Variants of a minibinder against an alphaproteobacterial phosphoribohydrolase

An arginine on a strand of the target, flanked by hydrophobic side chains and near a lysine-bearing helix, marks this site on cytokinin riboside 5'-monophosphate phosphoribohydrolase from Alphaproteobacteria. The binder has 68 residues. All structures and binding effects here are model predictions, and experiments might show otherwise.

Target sequence: MVKKNICVFCGASSGSSSDFITLAEKIGKIIGENNFNLIYGAGSTGLMGACAKSAKQSGAKVFGVMPNFLARVEKPLDGINTRFTTTMRSRKAIMYKKASLFIILPGGIGTLDECVEVLTLIQLKQIKEKKIIIFNYKNYWDFLIKLLEKMKKEKFMNDNFYSDLIELNDLNKLKTLLKSF

Starting binder: GLEPVEPEDLTPAEAEIIDFFGEDEDEDNPYFAAFRTYDDDGNTITIEQWLDDDGNVTIAVETVPAAQ

Computed backbone of the complex, before any changes:
Amino acid sequence: MVKKNICVFCGASSGSSSDFITLAEKIGKIIGENNFNLIYGAGSTGLMGACAKSAKQSGAKVFGVMPNFLARVEKPLDGINTRFTTTMRSRKAIMYKKASLFIILPGGIGTLDECVEVLTLIQLKQIKEKKIIIFNYKNYWDFLIKLLEKMKKEKFMNDNFYSDLIELNDLNKLKTLLKSF
Amino acid sequence: GLEPVEPEDLTPAEAEIIDFFGEDEDEDNPYFAAFRTYDDDGNTITIEQWLDDDGNVTIAVETVPAAQ
Repeated sequence: MVKKNICVFCGASSGSSSDFITLAEKIGKIIGENNFNLIYGAGSTGLMGACAKSAKQSGAKVFGVMPNFLARVEKPLDGINTRFTTTMRSRKAIMYKKASLFIILPGGIGTLDECVEVLTLIQLKQIKEKKIIIFNYKNYWDFLIKLLEKMKKEKFMNDNFYSDLIELNDLNKLKTLLKSF
Repeated sequence: GLEPVEPEDLTPAEAEIIDFFGEDEDEDNPYFAAFRTYDDDGNTITIEQWLDDDGNVTIAVETVPAAQ
């Protein structure tokens, strides 16, 4: 049986509160317990590291993707499967192709970049039957959600945007979604 | 160093990562792929895969013992 792959995008730092790390650990646990593979950026720190370690401990196979130039200055997480790429572009392309589902946790500009690129690919129908979950933990992504709603209201985004974008802020709802996925 | 390995001689760990990523082309270097994984003993396994001039896939592997 071929497991489905979840790609997580999140911060490489821990943020302003230990609650972000705790969230990442809970997300990783849910992924592993629901029999998914994890795809992520191979980072060992912050929410990235916490999520990947927790997923592995909970039974997920973990696959990281990291460009060579970054690997020379940031150590990929030990004990996982890592693919190395030439560029950031290639890294993202492989992650997007392998993923069945994307989950966006709190993070910085790199997390936002990845989120927006996936949304763009969905809008252009360059990736099929893939959904993106923005996990809006304690309203962290409210301004992003409001910005996307404004773009839709002003007709700069098409009507099918909503069908592939899921906003959640409840771990139990995430578990329910993953069990039916 | 990296030593050539026939596909049928890949360990389960080596085969798993190659099977997972092997169809995904690096658009900026489409004839080459590099991977890292680990065996059950915690040894680091480095893998390189490339297409030779005849279009055949070549795989080379290096296993580095776990630190004590």

The binder meets the target with its first helix, the following loop and its first strand. Each variant is compared with the parent sequence, meaning the best design up to that point. Changes always refer to the binder.

Variant 1. I17E replaces a helix isoleucine that rests against target N81 and T82. The variant is expected to be a much weaker binder. The glutamate keeps N81 but loses T82, and a charge is probably costly where a nonpolar side chain sat snugly.

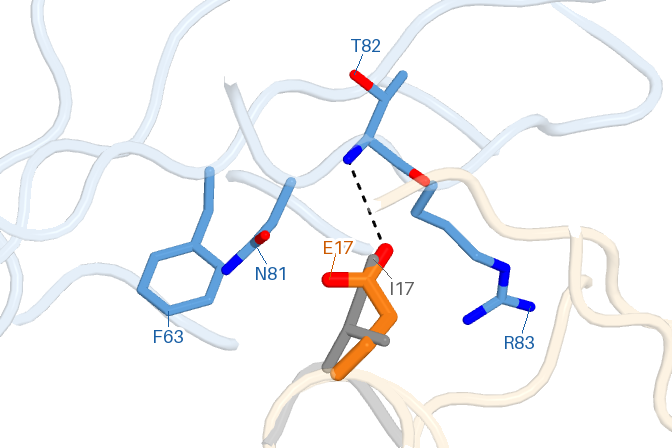
I17E beside target F63, N81, T82 and R83, with the old side chain gray, the new one orange and the target's residues blue. Dashes in these pictures mark polar contacts in a single prediction; the discussion ignores those that don't recur across predictions.

Variant 2. F20Y+D28L alters a helix phenylalanine lying against target N5, I39, F63 and K98, and a loop aspartate that hydrogen-bonds to target T87 and S90 and pairs with R89. It comes out far behind in the prediction. The tyrosine gains a hydrogen bond to N5 but leaves I39, while the leucine only grazes target T86. Either the added hydroxyl or the lost carboxylate could be responsible.

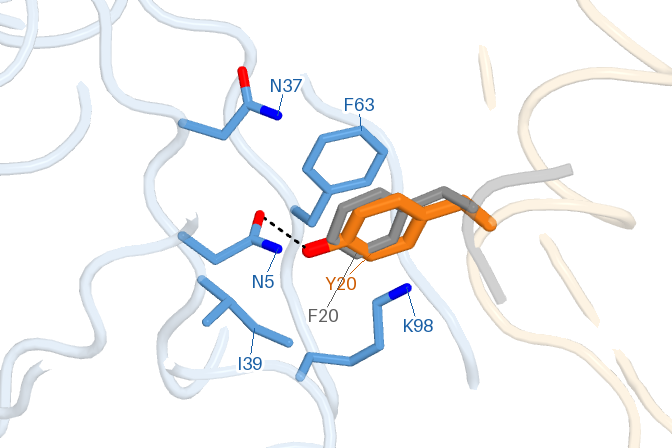
F20Y with target N5, N37, I39, F63 and K98.

Variant 3. In F21V+E23A+E25G+R36E, helix residue F21 starts out against target F63, V65, R83 and I94, and the two loop glutamates are peripheral. Strand residue R36 forms a salt bridge with target D78 and hydrogen-bonds to the P76 and L77 backbone. The variant ranks far worse. It has no reliable modelled placement, so a shrunken hydrophobic contact and an acid facing D78 are only possible explanations.

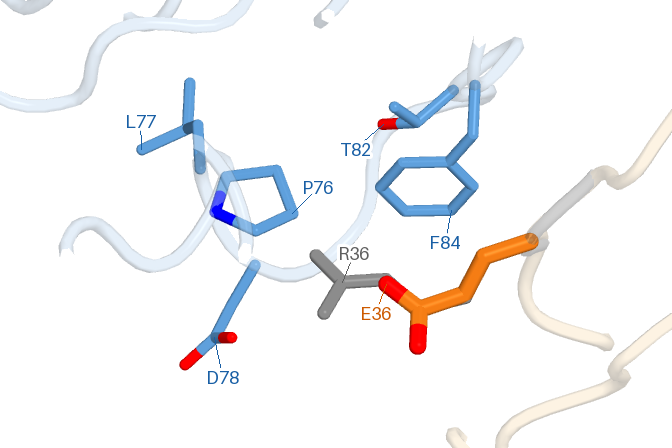
R36E with target P76, L77, D78, T82 and F84.

Variant 4. E27R reverses the charge of a loop residue that just brushes target R89 and S90. This is predicted to diminish binding sharply. The arginine lands near target R83, and binder D24 loses its backbone hydrogen bond to that residue. Repulsion between like charges probably disturbs the loop.

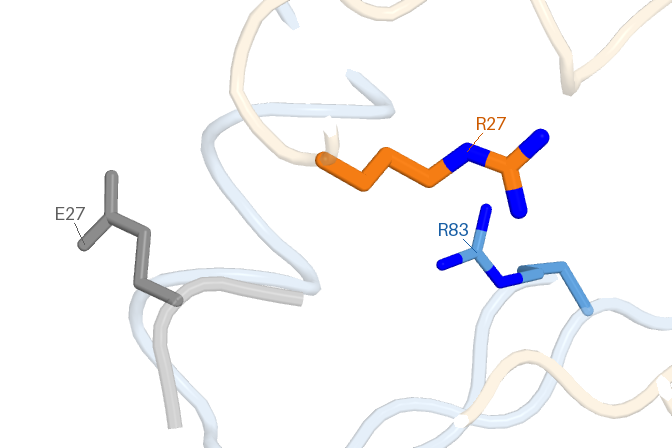
E27R near target R83, with the old binder superposed on the new pose.

Variant 5. E3V+E25I replaces two loop glutamates, the first with no steady target contact and the second skimming target R83 and I94. The result is a better predicted binder and becomes the parent sequence. Neither position gains a contact, so the interface offers no clear explanation.

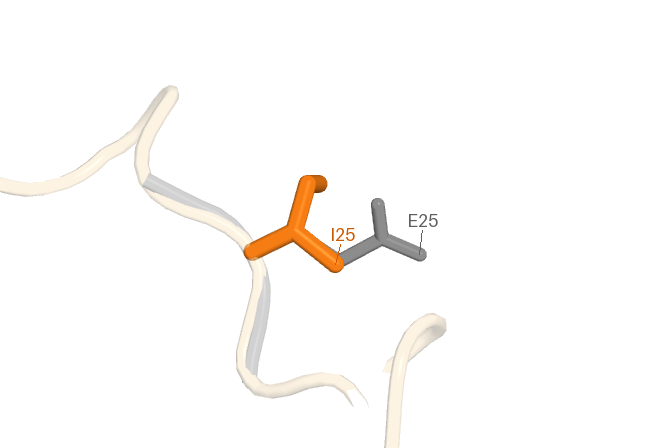
E25I, with no target residue close enough to draw.

Variant 6. F20K+F21Y changes both helix phenylalanines, which together cover target I39, F63, V65 and I94. It ranks much worse. The model cannot place this binder with confidence. A charge and a hydroxyl plausibly suit that nonpolar patch badly, though their effects cannot be separated.

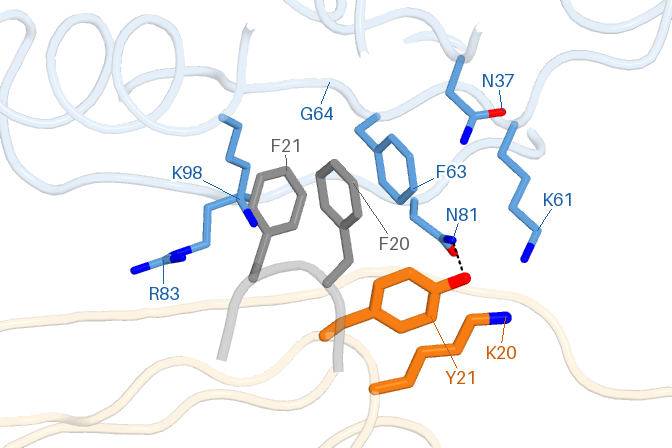
F21Y and F20K with target N37, K61, F63, G64, N81, R83 and K98.

Variant 7. A34Q lengthens a strand residue that touches target F84 and pairs with it backbone to backbone. The variant is expected to be a stronger binder, and the change is carried forward. The contacts stay the same. Glutamine may cover more of the ring or favor the strand conformation more than alanine does.

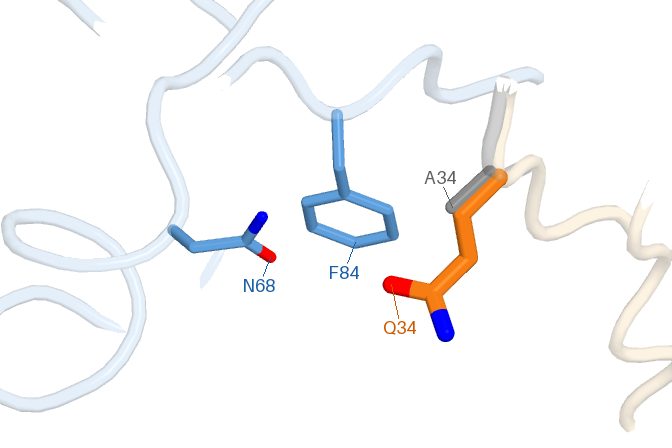
A34Q with target N68 and F84.

Variant 8. Y38T removes a strand tyrosine that lies on target D78 and G79 and hydrogen-bonds to D78. Predicted binding is about unchanged, and the parent sequence stays. Threonine scarcely reaches G79, and binder R36 loses its salt bridge to D78, which suggests that these contacts contribute little.

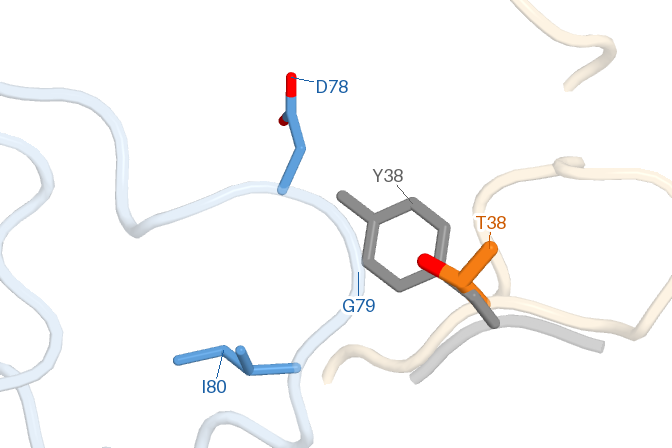
Y38T with target D78, G79 and I80.

Variant 9. D26N+D28H+A33W+Y38K replaces the loop aspartates that hydrogen-bond to target T86, T87 and S90, a strand alanine at the fringe of target R83, and the tyrosine beside target D78. It is a far poorer predicted binder. No dependable pose emerges. Losing both acids near target R89 may hurt, as may the bulk of tryptophan.

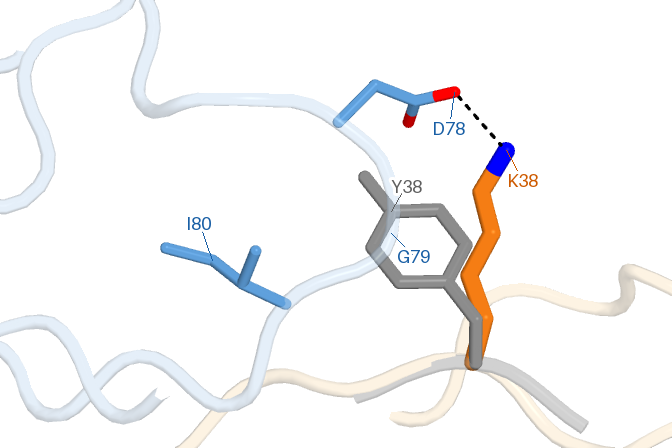
Y38K with target D78, G79 and I80.

Variant 10. Q34L+Y38T+D53E+V64I changes the strand residues on target F84 and D78, plus two positions without steady contact. This one comes out behind in the prediction. Leucine keeps the F84 contacts, but binder E16 and R36 lose hydrogen bonds to target N81 and L77, respectively. Y38T was neutral alone, so the other changes or their combination are the likelier cause.

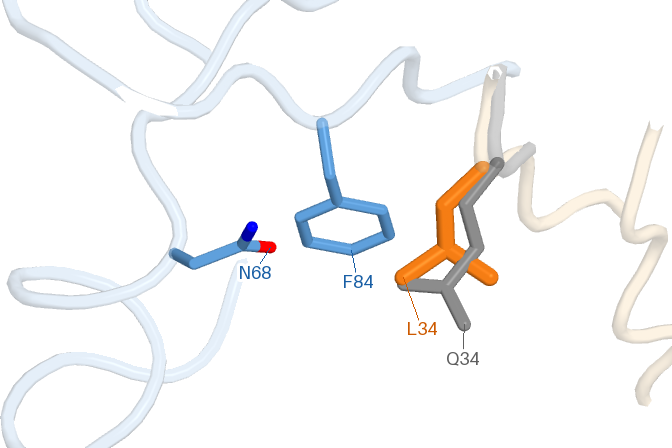
Q34L with target N68 and F84.

Variant 11. L10F+A15R+D40K+I59Y alters two loop positions, one in the helix and one in the third strand, none in steady contact with the target. The set is predicted to boost binding, and all four enter the parent sequence. The new residues also stay off the target, while binder E16 gains contact with target F63 and binder D28 loses its hydrogen bond to target S90. Any benefit is probably indirect, perhaps through the binder's fold or charge.

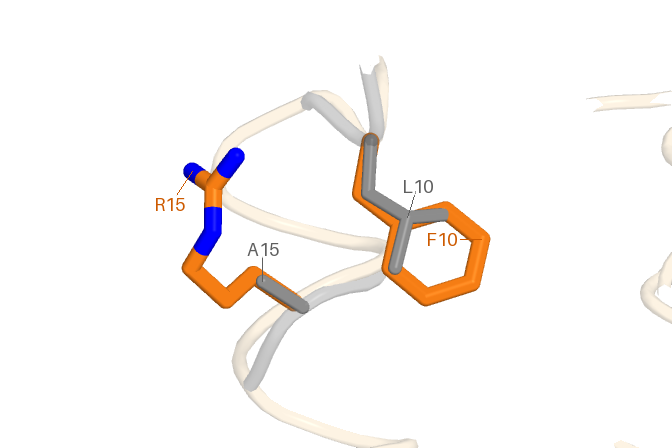
L10F and A15R, with no target residue near enough to show.

Variant 12. R36Q replaces the strand arginine that reaches target P76, L77, D78 and F84. It ranks about level with the parent sequence and is not kept. Glutamine gives up the salt bridge and the bonds to P76 and L77, but retains F84 and the backbone pairing with target T82. The arginine's charge therefore seems dispensable.

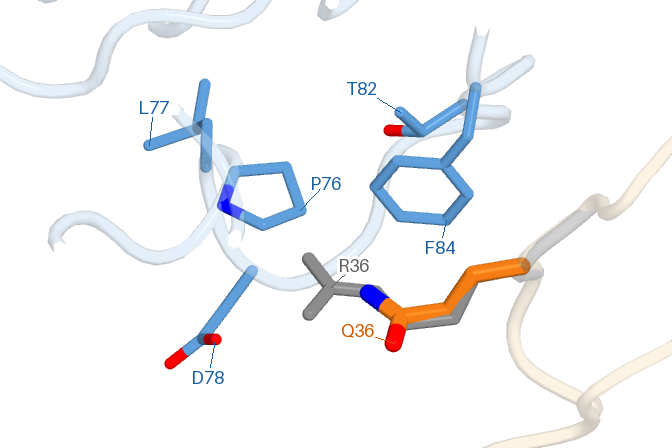
R36Q with target P76, L77, D78, T82 and F84.

Variant 13. F21V, now on its own, shrinks the helix residue set against target F63, V65, R83 and I94. The variant is expected to be a weaker binder. Valine keeps R83 and touches target K98, but loses all the hydrophobic partners. It is probably too short to fill the space the ring occupied.

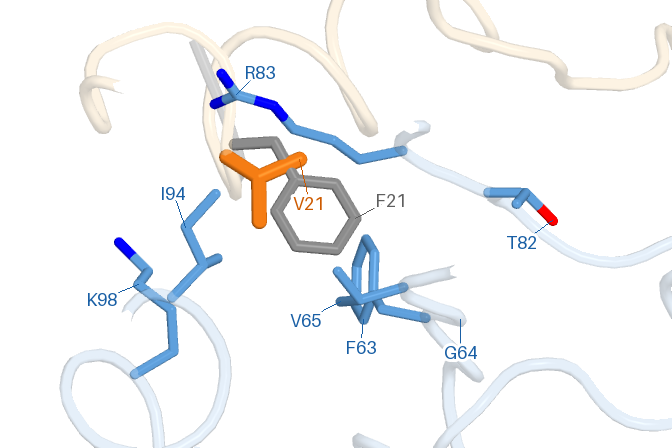
F21V with target F63, G64, V65, T82, R83, I94 and K98.

Variant 14. D28Y+A33E+F35H+R36Q changes the loop aspartate paired with target R89, two strand residues beside target R83, and the arginine paired with target D78. It ranks worse. E33 gains a salt bridge to R83 and H35 still touches it, while Y28 loses the R89 salt bridge and the hydrogen bond to target T87. Since R36Q was neutral alone, suspicion falls on the other three.

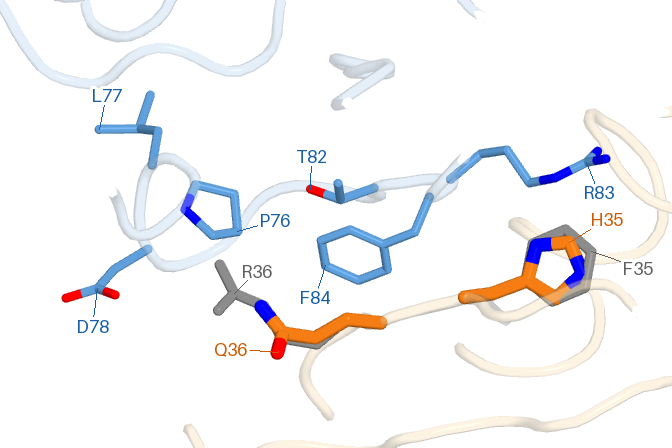
R36Q and F35H with target P76, L77, D78, T82, R83 and F84.

Variant 15. D26K replaces the loop aspartate that hydrogen-bonds to target S90 and to both the backbone and side chain of T86. The change is predicted to diminish binding. Lysine finds no steady partner, and neighboring loop contacts rearrange. A short hydrogen-bond acceptor appears to hold this loop in a way that a long cation cannot.

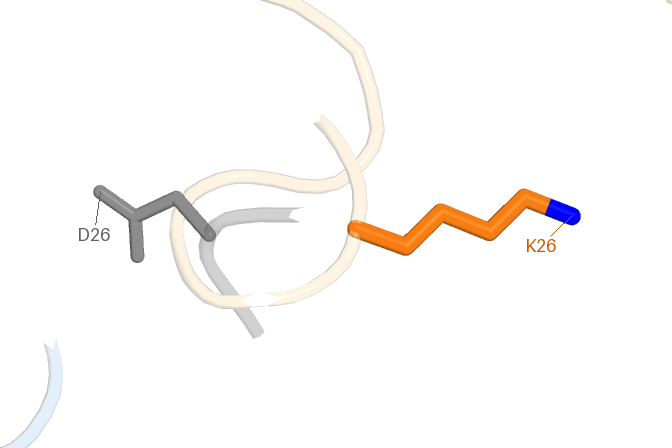
D26K with the old binder overlaid on the new pose and no target residue within drawing range.

Variant 16. E16R+A33M+Q34E+F35L changes a helix glutamate that pairs with target K61 and touches F63 and N81, along with three strand residues facing target R83 and F84. The result is a poorer predicted binder. The strand keeps its contacts, while R16 retains only contact with K61, without the salt bridge. Placing arginine beside lysine is a plausible cost, but it is not isolated here.

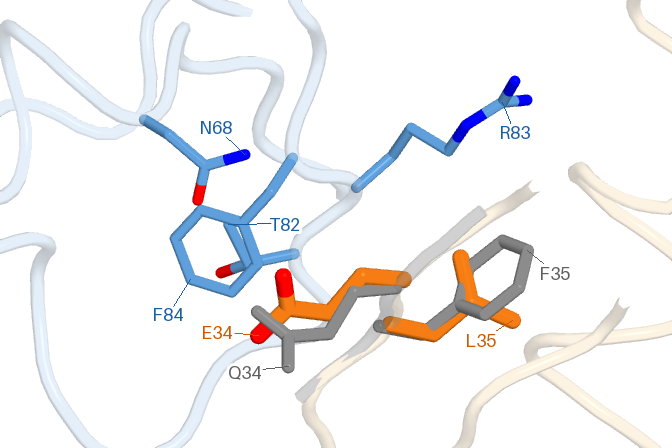
Q34E and F35L with target N68, T82, R83 and F84.

Variant 17. E16Q removes the charge from that same helix glutamate, the partner of target K61. The prediction barely moves, so the parent sequence is retained. Glutamine hydrogen-bonds to K61 and lets go of target F63 and N81. A neutral polar partner seems sufficient.

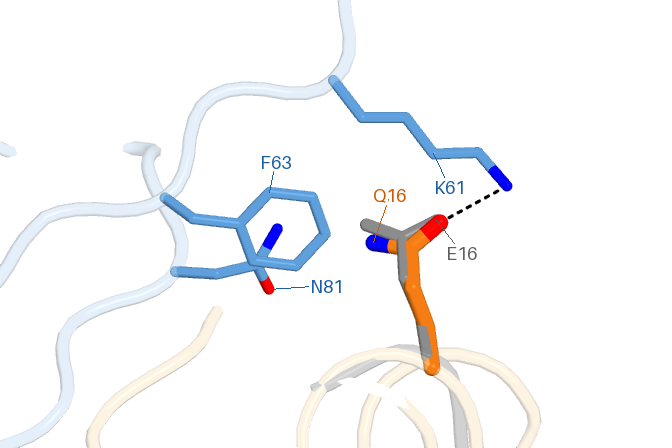
E16Q with target K61, F63 and N81.

Variant 18. I17W+Q34M+R36K+T37I replaces the helix isoleucine on target N81 and T82, the strand residues over target F84, and a strand threonine hydrogen-bonded to N81. It comes out far behind in the prediction. Tryptophan trades T82 for target F63, while binder F20 loses target I39. I37 cannot keep the hydrogen bond, and K36 no longer reaches target D78. Crowding by the tryptophan may displace the helix, though no single change can be blamed.

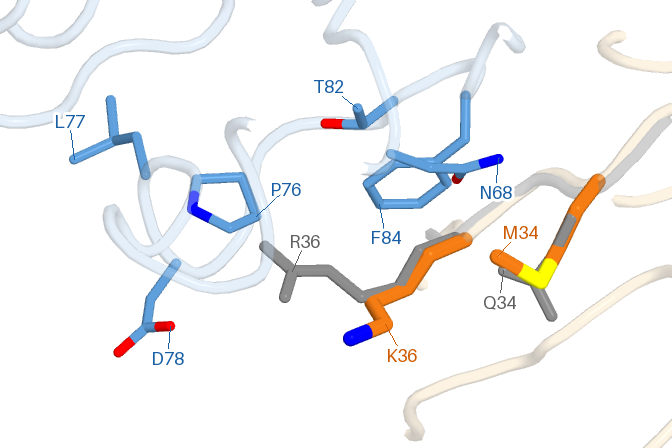
R36K and Q34M with target N68, P76, L77, D78, T82 and F84.

The best design overall is variant 11, carrying E3V+L10F+A15R+E25I+A34Q+D40K+I59Y. It ranks far better than the start, and its interface is predicted with confidence.

Final binder: GLVPVEPEDFTPAEREIIDFFGEDIDEDNPYFAQFRTYDKDGNTITIEQWLDDDGNVTYAVETVPAAQ

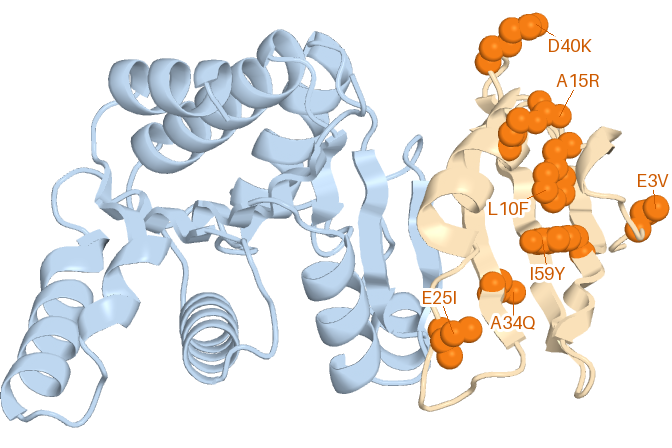
The final complex, with the target pale blue, the binder pale orange and side chains that differ from the start as orange spheres.

For this target, the predictions favor a hydrophobic helix face: binder I17 against target N81 and T82, and phenylalanines at 20 and 21 over target I39, F63, V65 and I94. A charge at 17 or a small side chain at 21 is disfavored, while the case for F20 rests on combined changes.

In the loop, the predictions favor acids, with binder D26 bonding to target T86 and S90. Binder D24 near target K97 and K98 is never varied, and binder D28 near target R89 is replaced only in combinations, all of which fall behind. Positive side chains at 26 and 27 are best avoided.

The binder strand pairs with the backbone of target T82 and F84, with glutamine preferred to alanine at 34. Binder positions 16, 36 and 38 each tolerate a neutral polar substitute, so their charge or bulk appears less important than the helix packing and the acidic loop.